Substitutions in a nanobody against type-5 uracil-DNA glycosylase

The surface covered by the nanobody, on a bacterial type-5 uracil-DNA glycosylase, consisted of an arginine-rich stretch of helix and the loop after it. All structures were modelled, and whether a change raised, lowered or preserved binding was decided by computation rather than measurement.

Target: MREKKSEALADHQPWAALQAEIVACRRCPRLVAWREAVAQQKVARFCDQLYWGRPVPGFGDVQARLWVIGLAPAAHGGNRTGRVFTGDPSGDWLFRALRRARFANQPISLHREDGLQLRDCYISAVMRCAPPQNRPTAAEAKTCLGYLRQELELLTQVRVILALDHNHMPWP

Starting nanobody: QVQLQESGGGLVQAGGSLRLSCVASGRTFFDYFQVWFRQAPGKERKFVAAIEGVDVTYAESVKGRFTISRDNAKNTVHLQMNSLKPEDTAVYYCHSFDDSTGREYWGKGTQVTVSS

The predicted pose of the binder on its target:
Amino acid sequence: MREKKSEALADHQPWAALQAEIVACRRCPRLVAWREAVAQQKVARFCDQLYWGRPVPGFGDVQARLWVIGLAPAAHGGNRTGRVFTGDPSGDWLFRALRRARFANQPISLHREDGLQLRDCYISAVMRCAPPQNRPTAAEAKTCLGYLRQELELLTQVRVILALDHNHMPWP
Amino acid sequence: QVQLQESGGGLVQAGGSLRLSCVASGRTFFDYFQVWFRQAPGKERKFVAAIEGVDVTYAESVKGRFTISRDNAKNTVHLQMNSLKPEDTAVYYCHSFDDSTGREYWGKGTQVTVSS
Repeated sequence: MREKKSEALADHQPWAALQAEIVACRRCPRLVAWREAVAQQKVARFCDQLYWGRPVPGFGDVQARLWVIGLAPAAHGGNRTGRVFTGDPSGDWLFRALRRARFANQPISLHREDGLQLRDCYISAVMRCAPPQNRPTAAEAKTCLGYLRQELELLTQVRVILALDHNHMPWP
Repeated sequence: QVQLQESGGGLVQAGGSLRLSCVASGRTFFDYFQVWFRQAPGKERKFVAAIEGVDVTYAESVKGRFTISRDNAKNTVHLQMNSLKPEDTAVYYCHSFDDSTGREYWGKGTQVTVSS
């Protein structure tokens, strides 16, 4: 009756704890106010949807060798859908590319319960909250970077990091 | 402008088969993903199957029972559904994305009902 005890405890608790910490985070008052205001006001295209409106955790294969890192969730993308890149203007091409490279089981991401599964790939963003004008302050980025460092410690198999920043730069 | 139209839905007994079709009108989409999603009552849309060229992929819940295929001459994508189960009951939607224009297209859906 003693089998598998260590596997279950070792494999899931640090990730569940990290994701809960991220989702509950309120450390950046300006970003909290913005993400929640956008989630309440919405836009006409999405006026009938319930927005996530919370920090967006990473997702994918915890044994991943490929880590895809974006900058921040979009106000009506990840802030709406609760999944990094899902609903973001640049996200559609990413999921098609991930399917073509066999890192995903499907070529489109609609929402957190749509059936998407990543293999050998983990996706997160440096910022977990949508920032006004897609521009976090330096202090906000420094504060939020702690979550990326925790993900780095847990992604022990990562060999490649793909940083997706269209025109602004920087890498973690 | 591309328009997608599904057909072939209906009522079938568990264990039965249906063949769905999705016809595209307008510009060809031969080099793009064509995707089937389904939406069960009270649920959000879930992935079923996709095809792009020779690449096919399936949701785990339908693998081995469903087959996606494409007829390029007719601009049509098919979903052959065998060994149907009551949990396959849903509205089935066809989806295509045109990489050259950045536009996505959805059909209006076709109802599939599997009775026990």

Numbering ran sequentially along each chain, not by an antibody scheme. The binder's CDRs faced the target's Arg96, Arg99, Arg100, Arg102 and Pro107, while its framework lay along the target's loop from Gln106 to Asp114. Each design was built from and compared with the reference, the best design so far, initially the starting nanobody.

E52W, in CDR2, lowered predicted affinity sharply. The binder's Glu52 had packed against the target's Arg100 and formed a salt bridge with it, and the variant had no reliable pose. Tryptophan removed the charge and added bulk, either of which could have mattered.

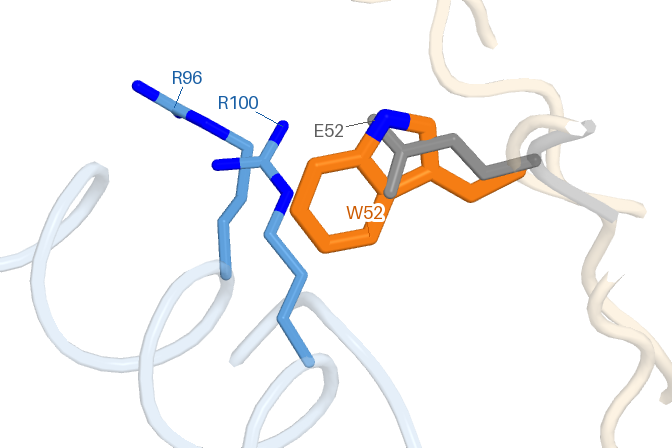
E52W superimposed on the reference near target Arg96 and Arg100, with the old side chain gray, the new one orange and target residues blue. The close-ups each come from a single predicted structure, whose polar contacts are dashed; some don't hold up in repeat predictions, and the text doesn't count them.

When H95K was introduced in CDR3, the modelled complex was much weaker. The binder's His95 had rested on the target's Ile108. Lysine gave no dependable placement, perhaps because a positive charge suited neither that nonpolar contact nor the basic surroundings.

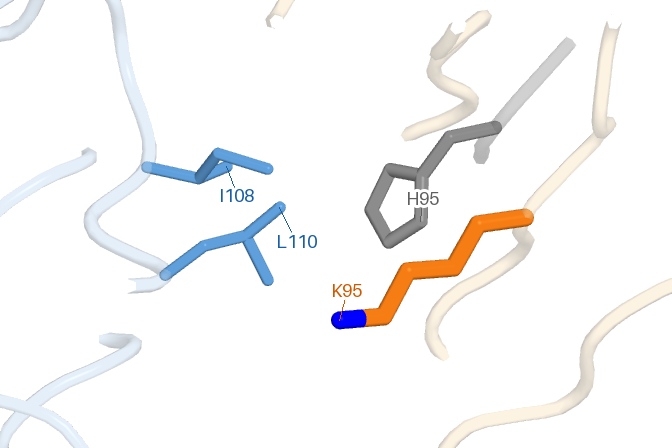
H95K beside target Ile108 and Leu110.

Against the reference, the F33H, D55S, T57I variant had a far looser predicted hold. In the binder's CDR1, Phe33 had touched the target's Arg96, Arg99, Arg100 and Pro107. In CDR2, Asp55 had paired with target Arg99 and Arg102, while Thr57 had packed on Arg99 and hydrogen-bonded to the Asn105 backbone. The model found no convincing pose, and the substitutions' effects could not be separated.

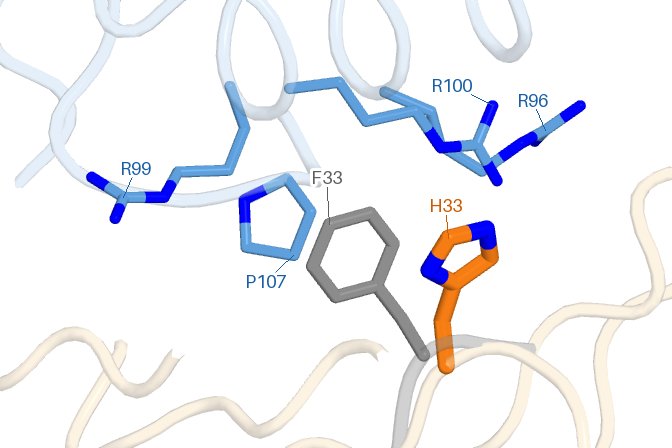
F33H superimposed on the reference near target Arg96, Arg99, Arg100 and Pro107.

V35Y, in CDR1, conferred greatly diminished binding in the prediction. The binder's Val35 had only grazed the target's Pro107, and with tyrosine the pose became uncertain. There may have been too little room for a ring.

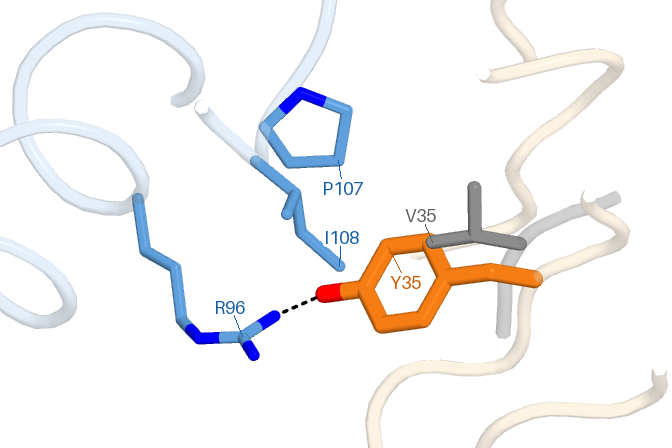
V35Y near target Arg96, Pro107 and Ile108.

Together, F33Y, D99N and E104D reduced computed affinity steeply. They added a hydroxyl to the binder's Phe33, neutralized the CDR3 aspartate that had paired with target Arg96 and Arg100, and shortened a CDR3 glutamate that had no steady partner. Without a trustworthy pose, the cause remained open.

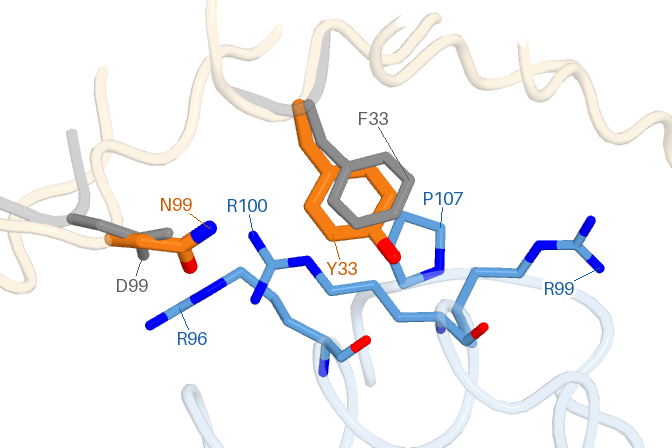
F33Y and D99N superimposed on the reference near target Arg96, Arg99, Arg100 and Pro107.

With T57W, the predicted complex was far weaker and its geometry unresolved. The binder's small Thr57 had fitted against the target's Arg99 and the backbone of Asn105. A rigid indole was probably hard to accommodate in that polar spot.

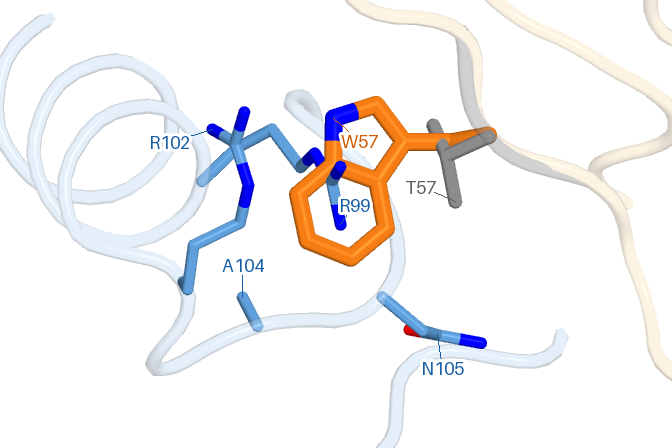
T57W superimposed on the reference near target Arg99, Arg102, Ala104 and Asn105.

The F33L, A50N, F97T variant was predicted to hold the target much more loosely than the reference. It removed two binder rings that had lain against target Arg96, at positions 33 and 97, and put a polar amide where CDR2 Ala50 had met target Pro107. Lost packing was a plausible cause, but no reliable pose was available to check it.

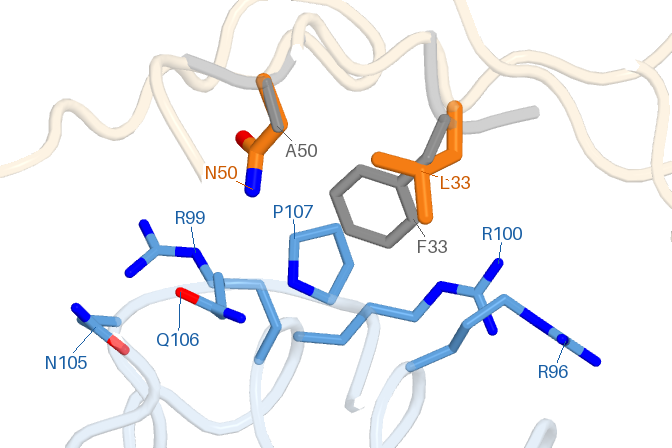
F33L and A50N near target Arg96, Arg99, Arg100 and Pro107.

A50I, V56D and T57Q, all in CDR2, conferred diminished predicted binding. The binder's Ile50 kept target Pro107 and reached Arg99, whereas Asp56 lost the valine's faint contact with Arg99. Binder Gln57 hydrogen-bonded to that arginine in place of the Asn105 backbone. Two salt bridges disappeared, from binder Glu52 to target Arg100 and from binder Asp55 to target Arg99, which may have outweighed the gains.

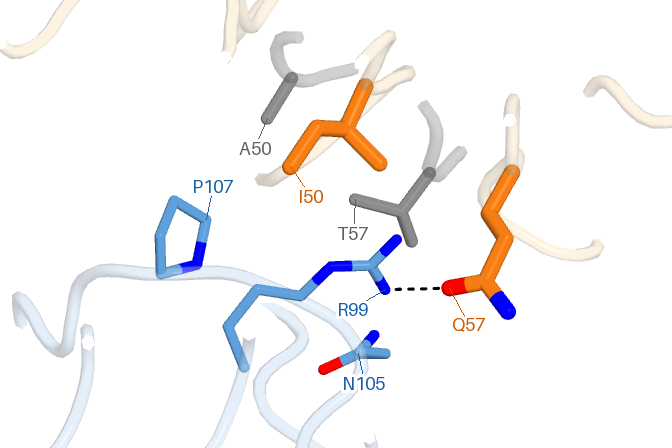
T57Q and A50I near target Arg99, Asn105 and Pro107.

Combining V35R, F97M and D99H cut predicted affinity severely and left no credible pose. The binder gained a positive charge near target Pro107, lost its ring against Arg96, and lost the acid that had paired with Arg96 and Arg100. Repulsion from the basic helix may have contributed, though no substitution was isolated.

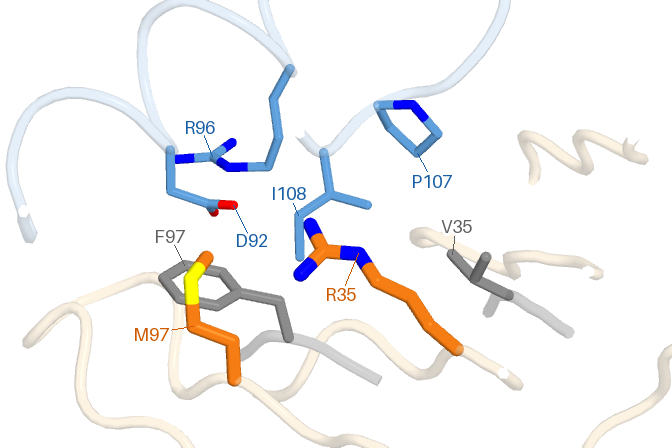
V35R and F97M near target Asp92, Arg96, Pro107 and Ile108.

When F33I, E52S and H95A were introduced, the modelled complex was weaker. The binder's Ile33 retained only target Arg99 and Pro107, Ser52 traded the Arg100 salt bridge for a hydrogen bond to Arg99, and Ala95 no longer reached Ile108. Binder Phe97 also left target Arg96. New backbone hydrogen bonds from binder Asp31 and Asp55 apparently did not compensate.

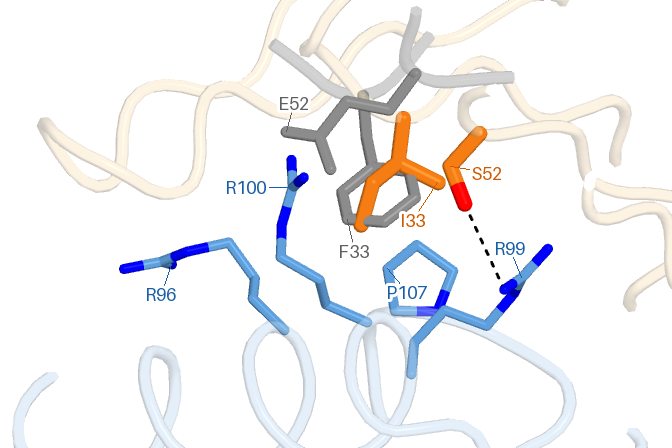
F33I and E52S near target Arg96, Arg99, Arg100 and Pro107.

For F33S, V35Y and E52D, the computed hold was far looser than the reference's, with no settled pose. Serine removed the binder's ring over the target's arginines, and aspartate shortened the acid that had reached target Arg100. V35Y had done comparable damage alone, so little could be concluded about the other two.

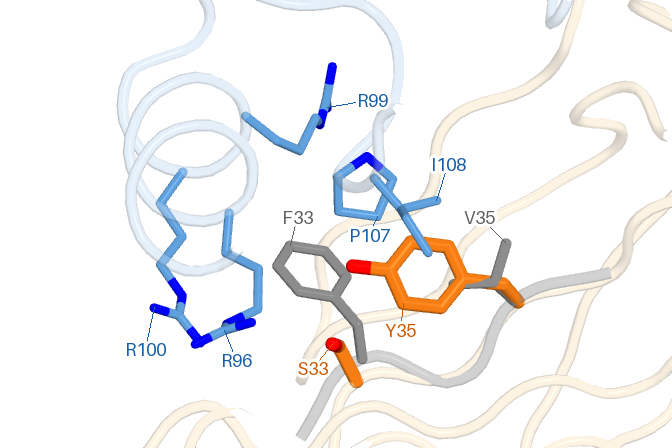
F33S and V35Y superimposed on the reference near target Arg96, Arg99, Arg100, Pro107 and Ile108.

F33Y, E52Y and T57L conferred much poorer predicted binding, and the binder could not be placed reliably. Its side chains lost both the salt bridge to target Arg100 and the hydrogen bond to the Asn105 backbone. The result echoed E52W, another aromatic replacing that acid, but the three effects were confounded.

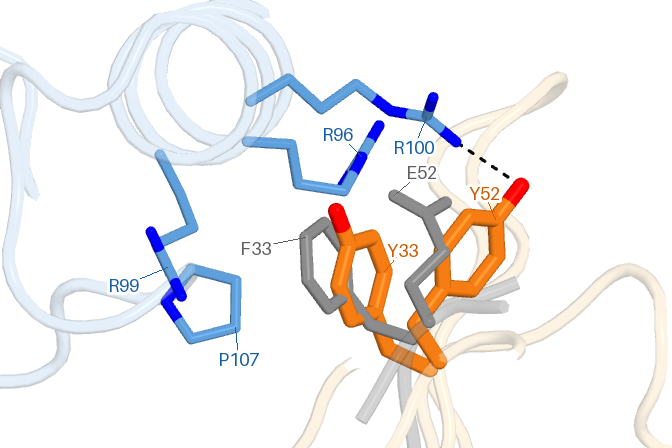
F33Y and E52Y near target Arg96, Arg99, Arg100 and Pro107.

F33V, T57E and E104L raised predicted affinity. The binder's Val33 kept only target Pro107, and Leu104 brushed Ile108. Binder Glu57 packed on target Asn105 and formed salt bridges with Arg99 and Arg119. Binder Glu52 now paired with target Arg99 and Arg102, while Asp55 let go of Arg99. This richer charge network was a likely contributor, though no single substitution could be credited. All three were carried forward in the new reference.

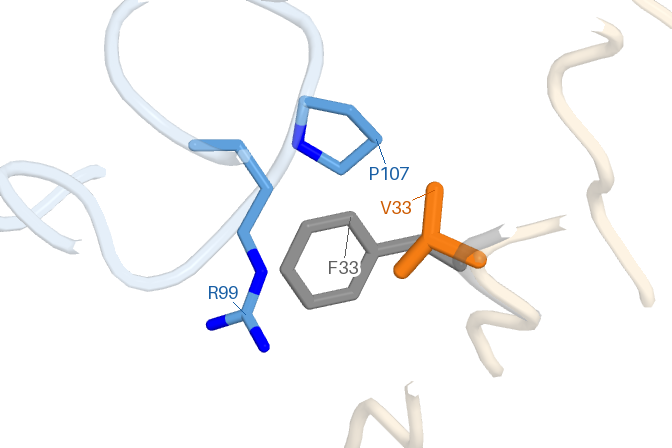
F33V near target Arg99 and Pro107, with the two binders superimposed.

When D55Q was introduced, the predicted complex was weaker. The binder's Gln55 still packed against the target's Arg102, but the aspartate's salt bridge was gone. With no other contact changes, the charge appeared to be what mattered.

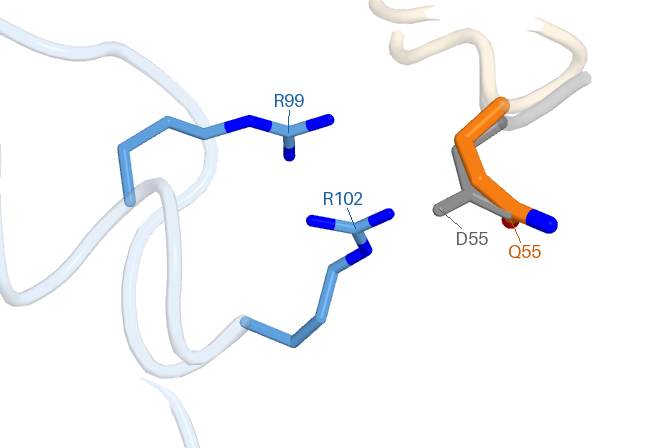
D55Q beside target Arg99 and Arg102.

Compared with the reference, the E52N variant had a much looser modelled hold. The binder's Glu52 had bridged target Arg99 and Arg102, whereas the shorter, neutral asparagine only skimmed Arg99. New packing of binder Val33 on target Arg99 seemed a poor exchange for two salt bridges.

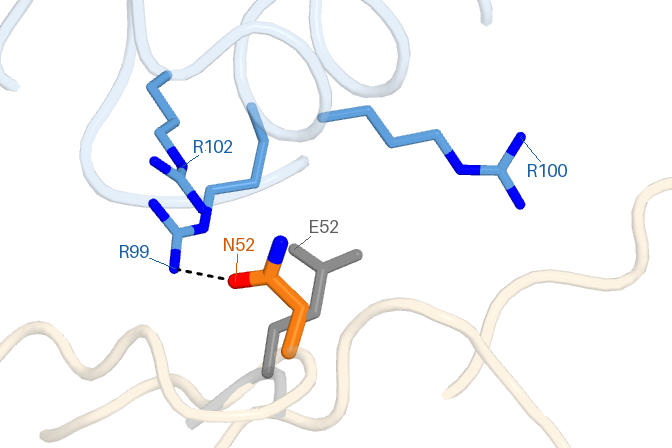
E52N near target Arg99, Arg100 and Arg102.

E52R, F97R and D99R conferred drastically diminished binding in the model, with no dependable pose. The three new binder arginines replaced residues that had contacted the target's Arg96, Arg99, Arg100 and Arg102. Repulsion between like charges was the simplest interpretation.

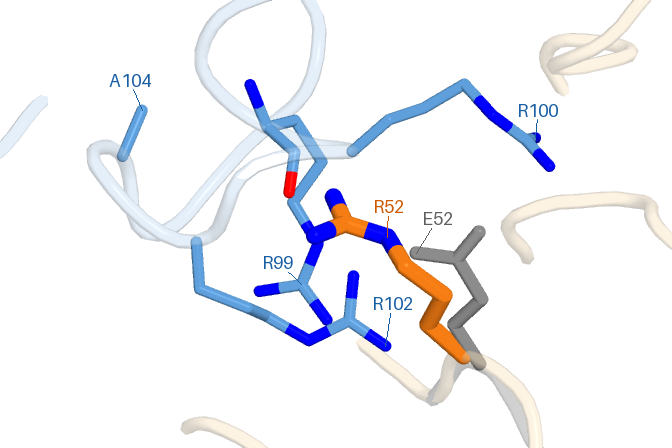
E52R superimposed on the reference near target Arg99, Arg100, Arg102 and Ala104.

D99L increased computed affinity. The binder's Asp99 had packed on target Arg100 and formed a salt bridge with it, while Leu99 kept the packing and made a backbone hydrogen bond instead. Binder Val33 shifted from target Pro107 to Arg99, and Val35 also left Pro107, but His95 picked up that proline and Phe97 gained Arg99. Leucine may have suited the arginine's hydrocarbon stem and let CDR3 settle more closely. The substitution was kept.

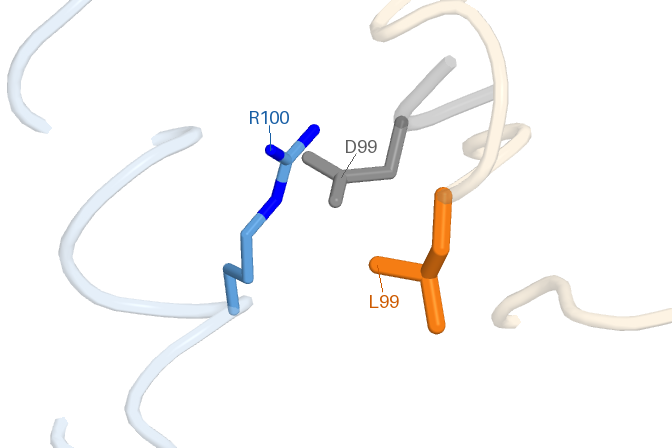
D99L beside target Arg100, with the two binders superimposed.

The best design overall carried F33V, T57E, D99L and E104L. It was predicted to bind far better than the starting nanobody, with a confidently modelled interface.

Final nanobody: QVQLQESGGGLVQAGGSLRLSCVASGRTFFDYVQVWFRQAPGKERKFVAAIEGVDVEYAESVKGRFTISRDNAKNTVHLQMNSLKPEDTAVYYCHSFDLSTGRLYWGKGTQVTVSS

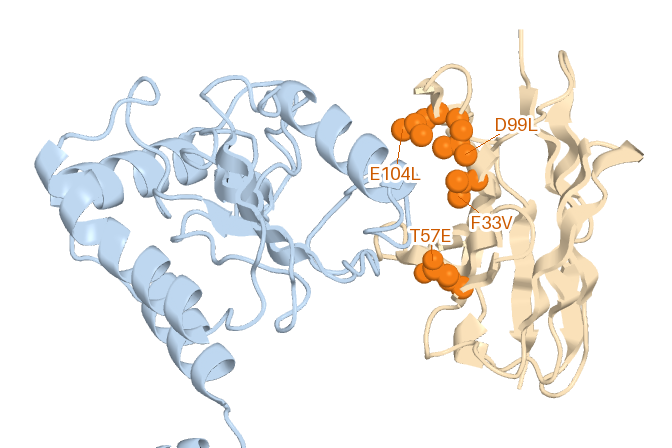
The whole final complex, with the target pale blue, the binder pale orange and the side chains that differ from the start as orange spheres.

On this target, the predictions favored acidic side chains in the binder's CDR2: Glu52 against target Arg99 and Arg102, Asp55 against Arg102, and Glu57 against Arg99 and Arg119. Single substitutions supported the first two, while Glu57 was tested only in combination.

In CDR3 they favored packing, even against arginines. Binder Phe97 lay across target Arg96, Arg99, Arg100 and Pro107, His95 met Pro107, and Leu104 touched Arg96, Pro107 and Ile108. At binder position 99, leucine outperformed aspartate despite giving up a salt bridge. In CDR1, small nonpolar valines sufficed at positions 33 and 35.

The framework, never varied, covered the target's loop. Binder Phe37 and Trp106 packed on target Leu110, with Phe37 also reaching Gln106 and Ile108, while binder Arg45 and Phe47 made backbone hydrogen bonds to target His111 and Asp114.

The predictions disfavored neutralizing binder positions 52 or 55, placing large aromatics at 35, 52 or 57, and adding positive charge facing this arginine-rich surface.